The target was the endoribonuclease YbeY from Pseudomonadota.

Target sequence: MRVVLRFVEEAESRALNRRHRRKDHPTNVLSFVYDDEHSARGGDIVLCASVLRREAVQQGKPLAAHCAHLVVHGMLHLQGYSHEKAAEAARMEAQEIAILAGLGFGNPYAALPAPAANPPRRARR

Starting antibody Fv, with heavy chain (HC) and light chain (LC) each numbered sequentially: VH: QVQLVQSGAEVKKPGSSVKVSCRASGGSFSISLISWVRQAPGQGLEWMGGILVILEMAHYAQKFQGRVTITADASTSTAYMELSSLRSEDTAVYYCARRLIPGPRSPEPVTRGFEYWGQGTLVTVSS VL: AIRMTQSPSSVSASVGDRVTITCRASQSISSYLAWYQQKPGKAPKLLIYSASSLQSGVPSRFSGSGSGTDFTLTISSLQPEDFATYYCQQGYSSPFTFGPGTKVDIK

Predicted starting complex, target first:
Amino acid sequence: MRVVLRFVEEAESRALNRRHRRKDHPTNVLSFVYDDEHSARGGDIVLCASVLRREAVQQGKPLAAHCAHLVVHGMLHLQGYSHEKAAEAARMEAQEIAILAGLGFGNPYAALPAPAANPPRRARR
Amino acid sequence: QVQLVQSGAEVKKPGSSVKVSCRASGGSFSISLISWVRQAPGQGLEWMGGILVILEMAHYAQKFQGRVTITADASTSTAYMELSSLRSEDTAVYYCARRLIPGPRSPEPVTRGFEYWGQGTLVTVSS
Amino acid sequence: AIRMTQSPSSVSASVGDRVTITCRASQSISSYLAWYQQKPGKAPKLLIYSASSLQSGVPSRFSGSGSGTDFTLTISSLQPEDFATYYCQQGYSSPFTFGPGTKVDIK
């Protein structure tokens, strides 16, 4: 199983998000599973650098902490976690918190975010 | 079956370095959280640091910052801990410990403890 | 770093006795506390996680309680195989510190 981390700019993030999620805007993280007929459980985690920087500023957190959170989030998506239902989201968030604590990061969900220009982004979309 | 098998005992001189290996089997190695914990003779357990394998991101206790390096090699399912500038007070048994991330449909709750431990590696630092 | 203390440092007890070990954190750690058993020459074994959840395969005579800063491990009826040192560990924030240990000797 092989996972590749890629950092991209807004134009590429927007293009990927439009092509694969039908959303015409850049997004913080996208996960792509390479589970075709000849491979299993491999994939890419694609992060948009400018979106990550803006979100870190808006949320008042270090860029490293925000980046680690989103990579872990993408990792769990590659493992089959989902957040479409409230119970699924709660399980996924609990795993994110546990993994990040092991890396020396606080709970990314513990504080109310500062008012944001856009809704918070939490998952591949 | 989840197992952690560590490299054998080592005798080292002050000022040298030691690199202990921890080979993992069972469960997916890439999503493993692996920590290193040491125990000096007659003393308690001391957490040194840990790594999330997929990120290759390690975090260290402040006491060991600058002397310890924790790495992982996914191709061999092996984690490593290297401790440099050894002193006699570094004489200890060094353990690796692993926490698995349960799958999305698993009934198991998220644990914050380490379910799996290696057998330990005695490192003796003496002149 | 969050400091963990344990009490008592050692206890001698007879088979069948109830043994209680306490653990205290220097700040709230919610319920993120684990208990381990360690026998001489062996790696620690996880007994309790999340303060009160019993790890699979651990006998029901072991139980944990507490939240916040004060936690307790109880062995309801001590058995000869329970000779060991017991450690608490906070799992709230890195570094994941251990208590100093409590040695249980059977008389």

Nothing was measured in the laboratory: all structures were computed, and each outcome reflects how a prediction model rated the interface.

Trial 1 changed HC Ser106 to Thr and LC Phe96 to Tyr, and was predicted to diminish binding sharply. In the starting design, which remained the template, the HC Ser106 backbone hydrogen-bonded to target Arg91 and LC Phe96 rested against target Gly102. The added tyrosine hydroxyl may have fitted poorly there, but the variant could not be placed reliably enough to tell.

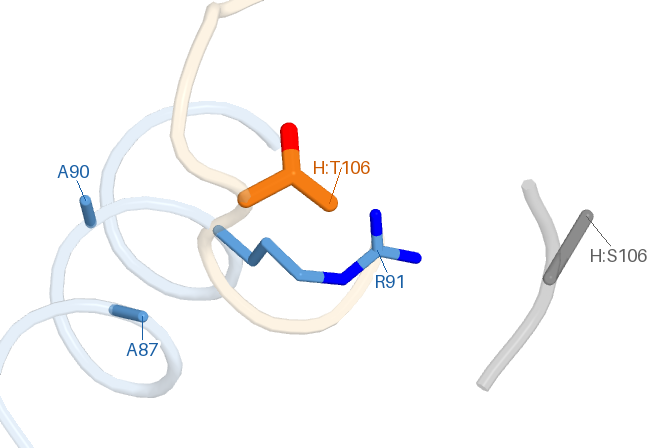
HC Ser106 to Thr, overlaid on the template pose near target Ala87, Ala90 and Arg91, with the old side chain gray, the new one orange and target residues blue. Throughout, dashed lines are the polar contacts of just the one model drawn; the text counts only contacts that most of the models share.

Trial 2 combined HC His59 to Thr, Pro102 to Gly, Ser106 to Lys and Val110 to Ile. The variant was expected to be a much weaker binder and was discarded. In the template, HC His59 met target Leu103 and Gly104, HC Pro102 engaged target Tyr81 and Gln95, and HC Val110 lay against target Ala94 and Gln95. No dependable pose emerged, though exchanging rigid proline for glycine could have loosened CDR-H3.

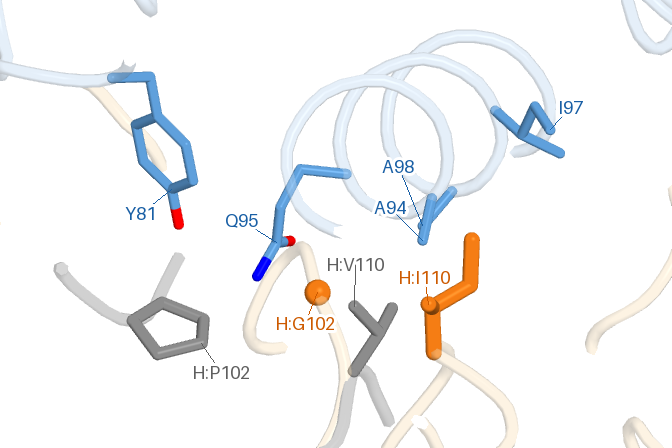
HC Val110 to Ile and Pro102 to Gly, overlaid on the template pose near target Tyr81, Ala94 and Gln95.

In trial 3, HC Ile31 to Gln and Val110 to Thr were expected to reduce affinity greatly. HC Ile31 had packed against target Met75 and Gln79, and HC Val110 against target Ala94 and Gln95. Both replacements put polar groups into hydrocarbon packing positions, a plausible cost, although the new contacts were uncertain.

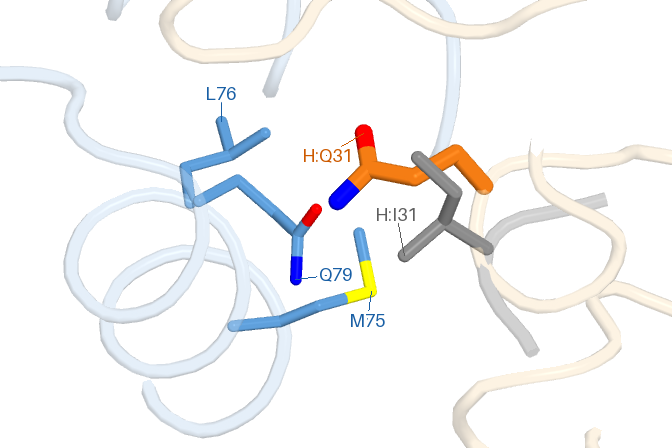
HC Ile31 to Gln, overlaid on the template pose near target Met75, Leu76 and Gln79.

With HC Leu52 to Ala and Ser106 to Phe, the trial 4 variant was predicted to bind far more weakly. HC Leu52 in CDR-H2 had contacted the hydrophobic target residues Met75 and Leu103. Alanine was probably too short to reach both, but the variant had no reliable pose, and the bulky phenylalanine could also have contributed.

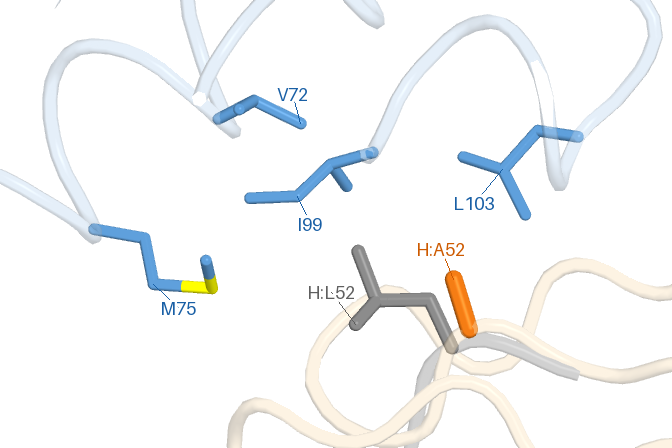
HC Leu52 to Ala, overlaid on the template pose near target Val72, Met75, Ile99 and Leu103.

Trial 5 introduced HC Thr111 to Val and LC Tyr32 to Phe, which together were predicted to boost binding. Neither original residue had touched the target consistently. HC Val111 now grazed target Ala98, LC Phe32 made no steady contact, and HC Ile54 lost its packing with target Met75. These contacts did not explain the gain, though removing two hydroxyls may have made the surface easier to bury. This variant became the template.

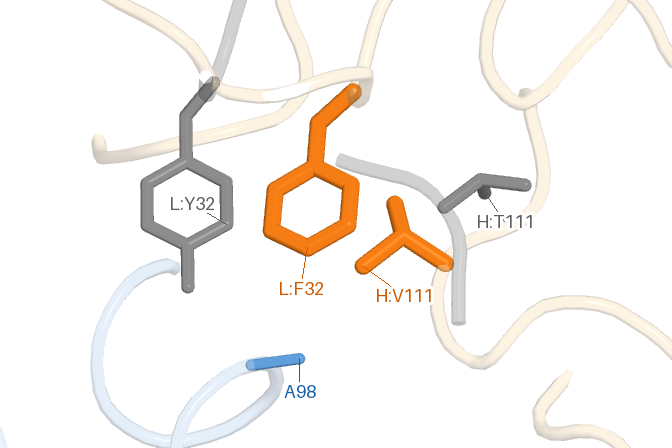
HC Thr111 to Val and LC Tyr32 to Phe, shown with target Ala98.

Trial 6, HC Ile101 to Thr with Pro104 to Val, was expected to give a far weaker binder. HC Ile101 had lain against target Gln95 and Ile99, and HC Pro104 against the target loop at Gly80 and Tyr81. The new arrangement was unresolved, but a smaller hydrophobic surface and a less constrained CDR-H3 were possible causes.

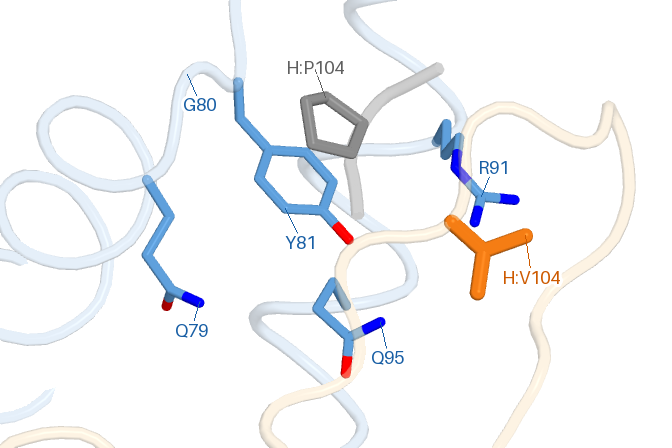
HC Pro104 to Val, overlaid on the template pose near target Gly80, Tyr81 and Arg91.

Trial 7 joined HC Ser28 to Asp and Gly103 to Trp with LC Tyr92 to Phe and Ser94 to Ala. The set was predicted to diminish binding severely. In the template, HC Ser28 touched target Met1, the HC Gly103 backbone bonded to target Arg91, and LC Ser94 shared a backbone hydrogen bond with target Ala101, which LC Tyr92 only brushed. Tryptophan may have crowded CDR-H3, but no trustworthy pose was available to support this.

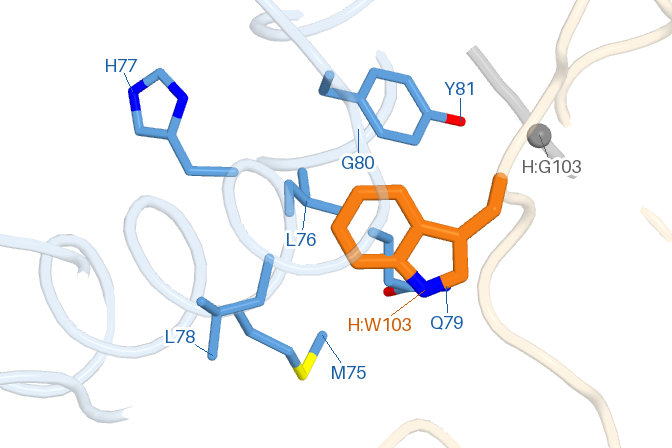
HC Gly103 to Trp, overlaid on the template pose near target Met75 through Tyr81.

In trial 8, HC Leu52 to Phe, Gly103 to Lys, Pro104 to Asp and Pro107 to Ile were expected to reduce affinity steeply. They enlarged the side chain facing target Met75 and Leu103, while the loop beside target Gly80, Tyr81 and Arg91 lost two prolines and gained two charges. Either disturbance could have mattered, and the variant's placement was uncertain.

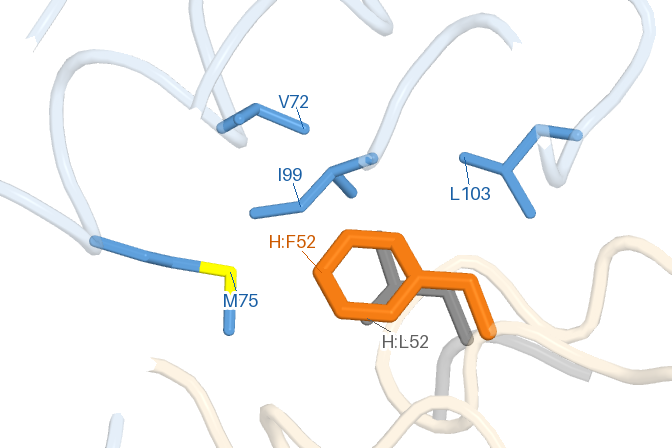
HC Leu52 to Phe, shown with target Val72, Met75, Ile99 and Leu103.

Trial 9 paired HC Ile54 to Ser with Pro104 to Asp, and the variant was predicted to bind much more weakly. HC Ile54 had nestled against target Val3 and Val71, and HC Pro104 against target Gly80 and Tyr81. Serine and aspartate favor water and presumably suited these packing sites poorly, although their contacts could not be assigned.

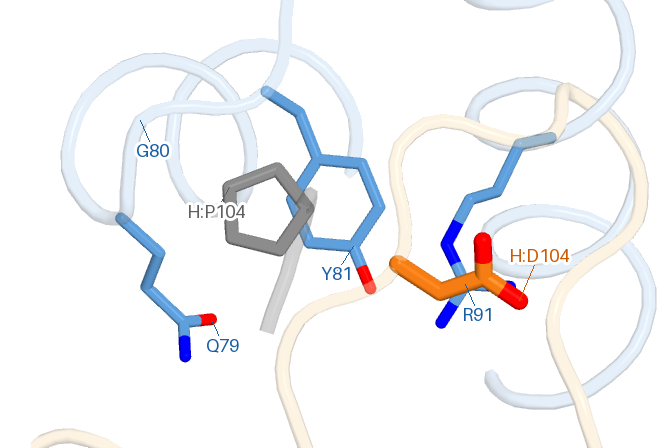
HC Pro104 to Asp, overlaid on the template pose near target Gln79, Gly80, Tyr81 and Arg91.

HC Ile101 to Gly and Ser106 to Asn, in trial 10, were predicted to diminish binding greatly. Glycine removed the side chain that had met target Gln95 and Ile99. This seemed the likelier cause, since HC Ser106 had bonded to target Arg91 only through its backbone, but the variant gave no reliable pose.

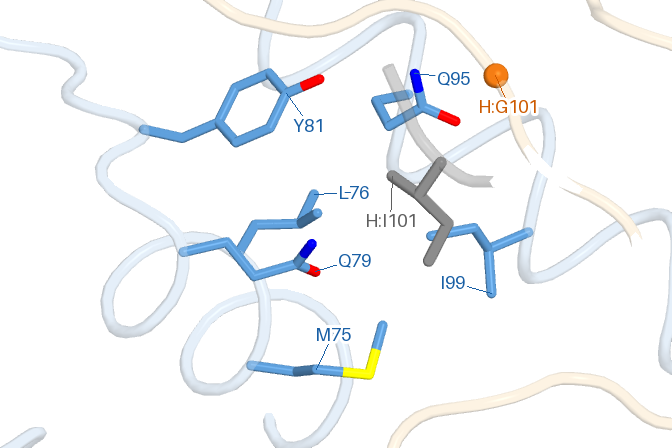
HC Ile101 to Gly, overlaid on the template pose near target Gln79, Tyr81, Gln95 and Ile99.

Trial 11 changed HC Pro104 to Trp and LC Ser94 to His, and a far weaker binder was expected. The compact originals had sat against target Gly80 and Tyr81, and target Ala101 and Gly102, respectively. Such close approaches to glycine may have left little room for aromatic rings, whose actual positions remained uncertain.

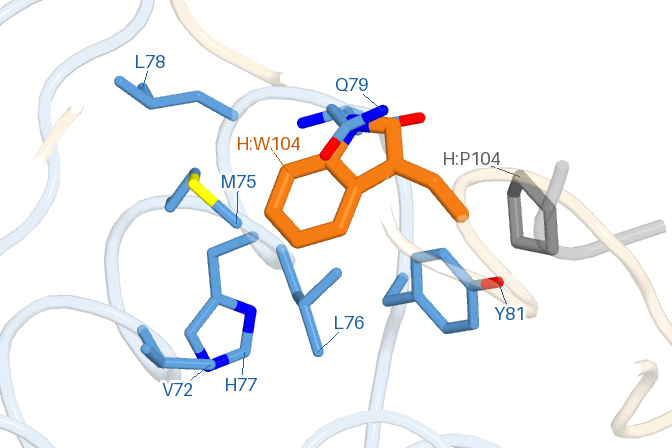
HC Pro104 to Trp, overlaid on the template pose near target Met75, Leu76, Gln79 and Tyr81.

Trial 12 combined HC Ser106 to Thr with LC Gly91 to Leu and was expected to enhance affinity. The backbone bond from HC position 106 to target Arg91 disappeared, and LC position 91 had no steady target contact before or after, so the contacts left the gain unexplained. The same threonine had appeared in trial 1, suggesting that LC Phe96 to Tyr caused that loss, although the backgrounds differed. Both new replacements entered the template.

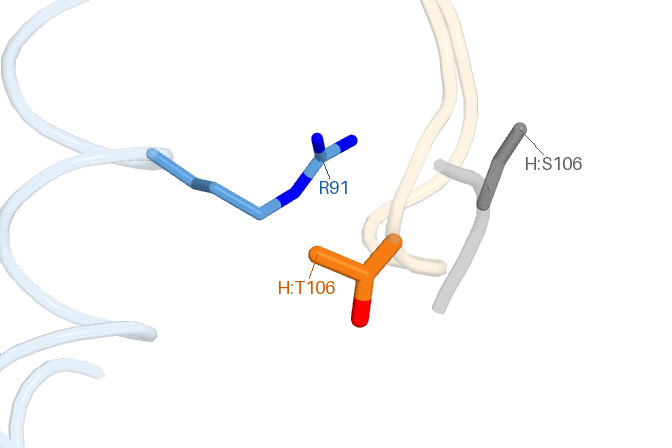
HC Ser106 to Thr, shown with target Arg91.

Carrying HC Ile54 to Asp, Ile101 to Leu and Pro104 to Leu plus LC Ser93 to Asp, the trial 13 variant was predicted to bind far more weakly. HC Ile54 had occupied a patch formed by target Val3, Leu5 and Val71, where a charge was probably costly. Packing by HC positions 101 and 104 may also have suffered, whereas LC Ser93 had only skimmed target Ala101. The variant could not be positioned with confidence.

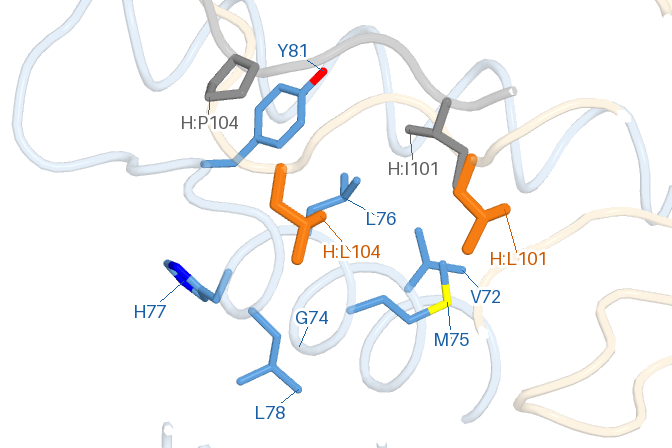
HC Pro104 to Leu and Ile101 to Leu, overlaid on the template pose near target Met75, Leu76 and Tyr81.

Trial 14 introduced HC Val53 to Pro, Arg99 to Leu, Gly103 to Pro and Arg112 to Ser. The variant was predicted to bind more tightly and became the template. HC Ser112 hydrogen-bonded to target Gln95, whereas the arginine had lacked a steady contact in the preceding template. HC Leu99 kept a light touch on target Ile99, HC Pro103 brushed target Tyr81 as glycine had, and HC position 53 still made no consistent contact.

Neighboring residues also shifted. HC Leu33 moved from target Ile99 to Leu103, HC Ile101 exchanged target Gln95 for Gln79, HC Pro102 gained packing with target Gln95, and HC Ile54 lost target Val71. The new hydrogen bond and proline stiffening of the loops may both have helped, but no replacement was tested alone.

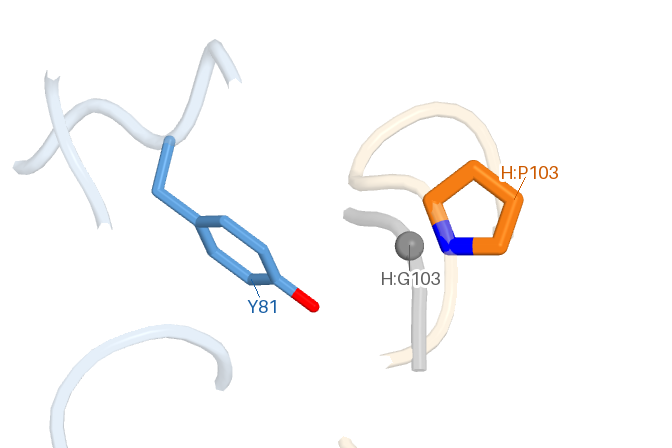
HC Gly103 to Pro, shown with target Tyr81.

In trial 15, HC Leu52 to Tyr and Pro104 to Ala were expected to reduce affinity. HC Tyr52 kept target Leu103 and reached target Val72 and Ile99, but gave up target Met75. HC Ala104 retained target Gly80 and Tyr81 and added a backbone bond to target Arg91. Although HC Met57 gained target Ala68, HC Ser28, Ile31 and Ile101 lost packing with target Met1, Val3 and Gln79, respectively. The larger ring may have displaced the surrounding loops.

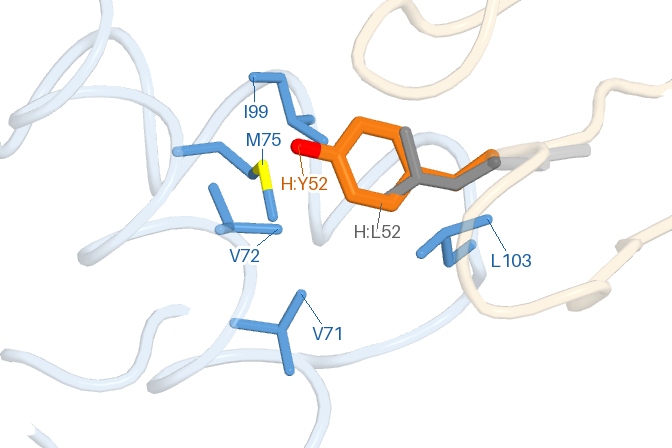
HC Leu52 to Tyr, shown with target Val71, Val72, Met75, Ile99 and Leu103.

Trial 16 combined HC Leu99 to Glu, Thr106 to Ser and Val111 to Ile with LC Phe96 to Trp, and was predicted to diminish binding. HC Glu99 lost the light contact with target Ile99, and HC Ile111 merely grazed target Gln95, whereas valine had packed against target Ala94. HC Val110 picked up that contact, but HC Pro102 lost target Gln95. LC Trp96 kept target Ala101 and Gly102, while LC Phe32 lost the packing it had by then acquired with target Ile97 and Ala98. Added bulk or charge may have disturbed the fit along this helix.

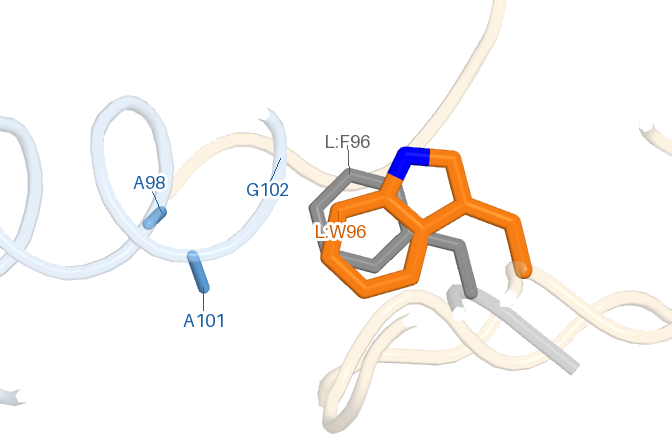
LC Phe96 to Trp, shown with target Ala98, Ala101 and Gly102.

The best design was therefore the trial 14 template, which had a confidently modelled interface and was predicted to bind far more tightly than the start. It carried HC Val53 to Pro, Arg99 to Leu, Gly103 to Pro, Ser106 to Thr, Thr111 to Val and Arg112 to Ser, with LC Tyr32 to Phe and Gly91 to Leu.

Final sequence: VH: QVQLVQSGAEVKKPGSSVKVSCRASGGSFSISLISWVRQAPGQGLEWMGGILPILEMAHYAQKFQGRVTITADASTSTAYMELSSLRSEDTAVYYCARLLIPPPRTPEPVVSGFEYWGQGTLVTVSS VL: AIRMTQSPSSVSASVGDRVTITCRASQSISSFLAWYQQKPGKAPKLLIYSASSLQSGVPSRFSGSGSGTDFTLTISSLQPEDFATYYCQQLYSSPFTFGPGTKVDIK

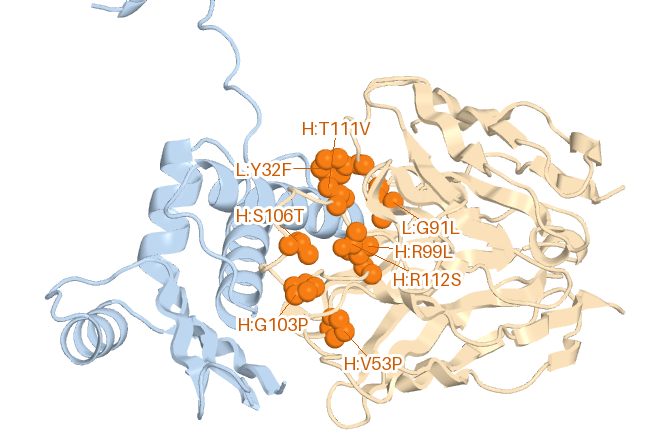
The whole final complex, with the target pale blue, the binder pale orange and side chains that differ from the start as orange spheres.

Because replacements always came in groups, the preferences of single positions remained inferences. The predictions favored aliphatic side chains at HC Ile31, Leu33, Leu52, Ile54 and Leu55, covering the hydrophobic surface of target Val3, Leu5, Ala68, Val71, Met75 and Leu103. HC Met57 and His59 extended this patch to target Phe105 and Gly104. A proline-rich CDR-H3 suited the target loop around Tyr81, which was held by HC Ile101, Pro102 and Pro104. Along the target helix from Ala90 to Gly102, the favored design offered compact packing from HC Pro109 and Val111, hydrogen bonds to target Gln95 from HC Ser112 and the HC Val110 backbone, and phenylalanines at LC positions 32 and 96.

The predictions disfavored variants with polar or charged residues at HC 31 or 54, alanine or an aromatic ring at HC 52, or a larger ring at LC 96, as well as every variant that replaced HC Ile101, HC Pro104, HC Val110 or LC Ser94. They favored keeping the hydrophobic center intact and adjusting the lightly engaged positions around it.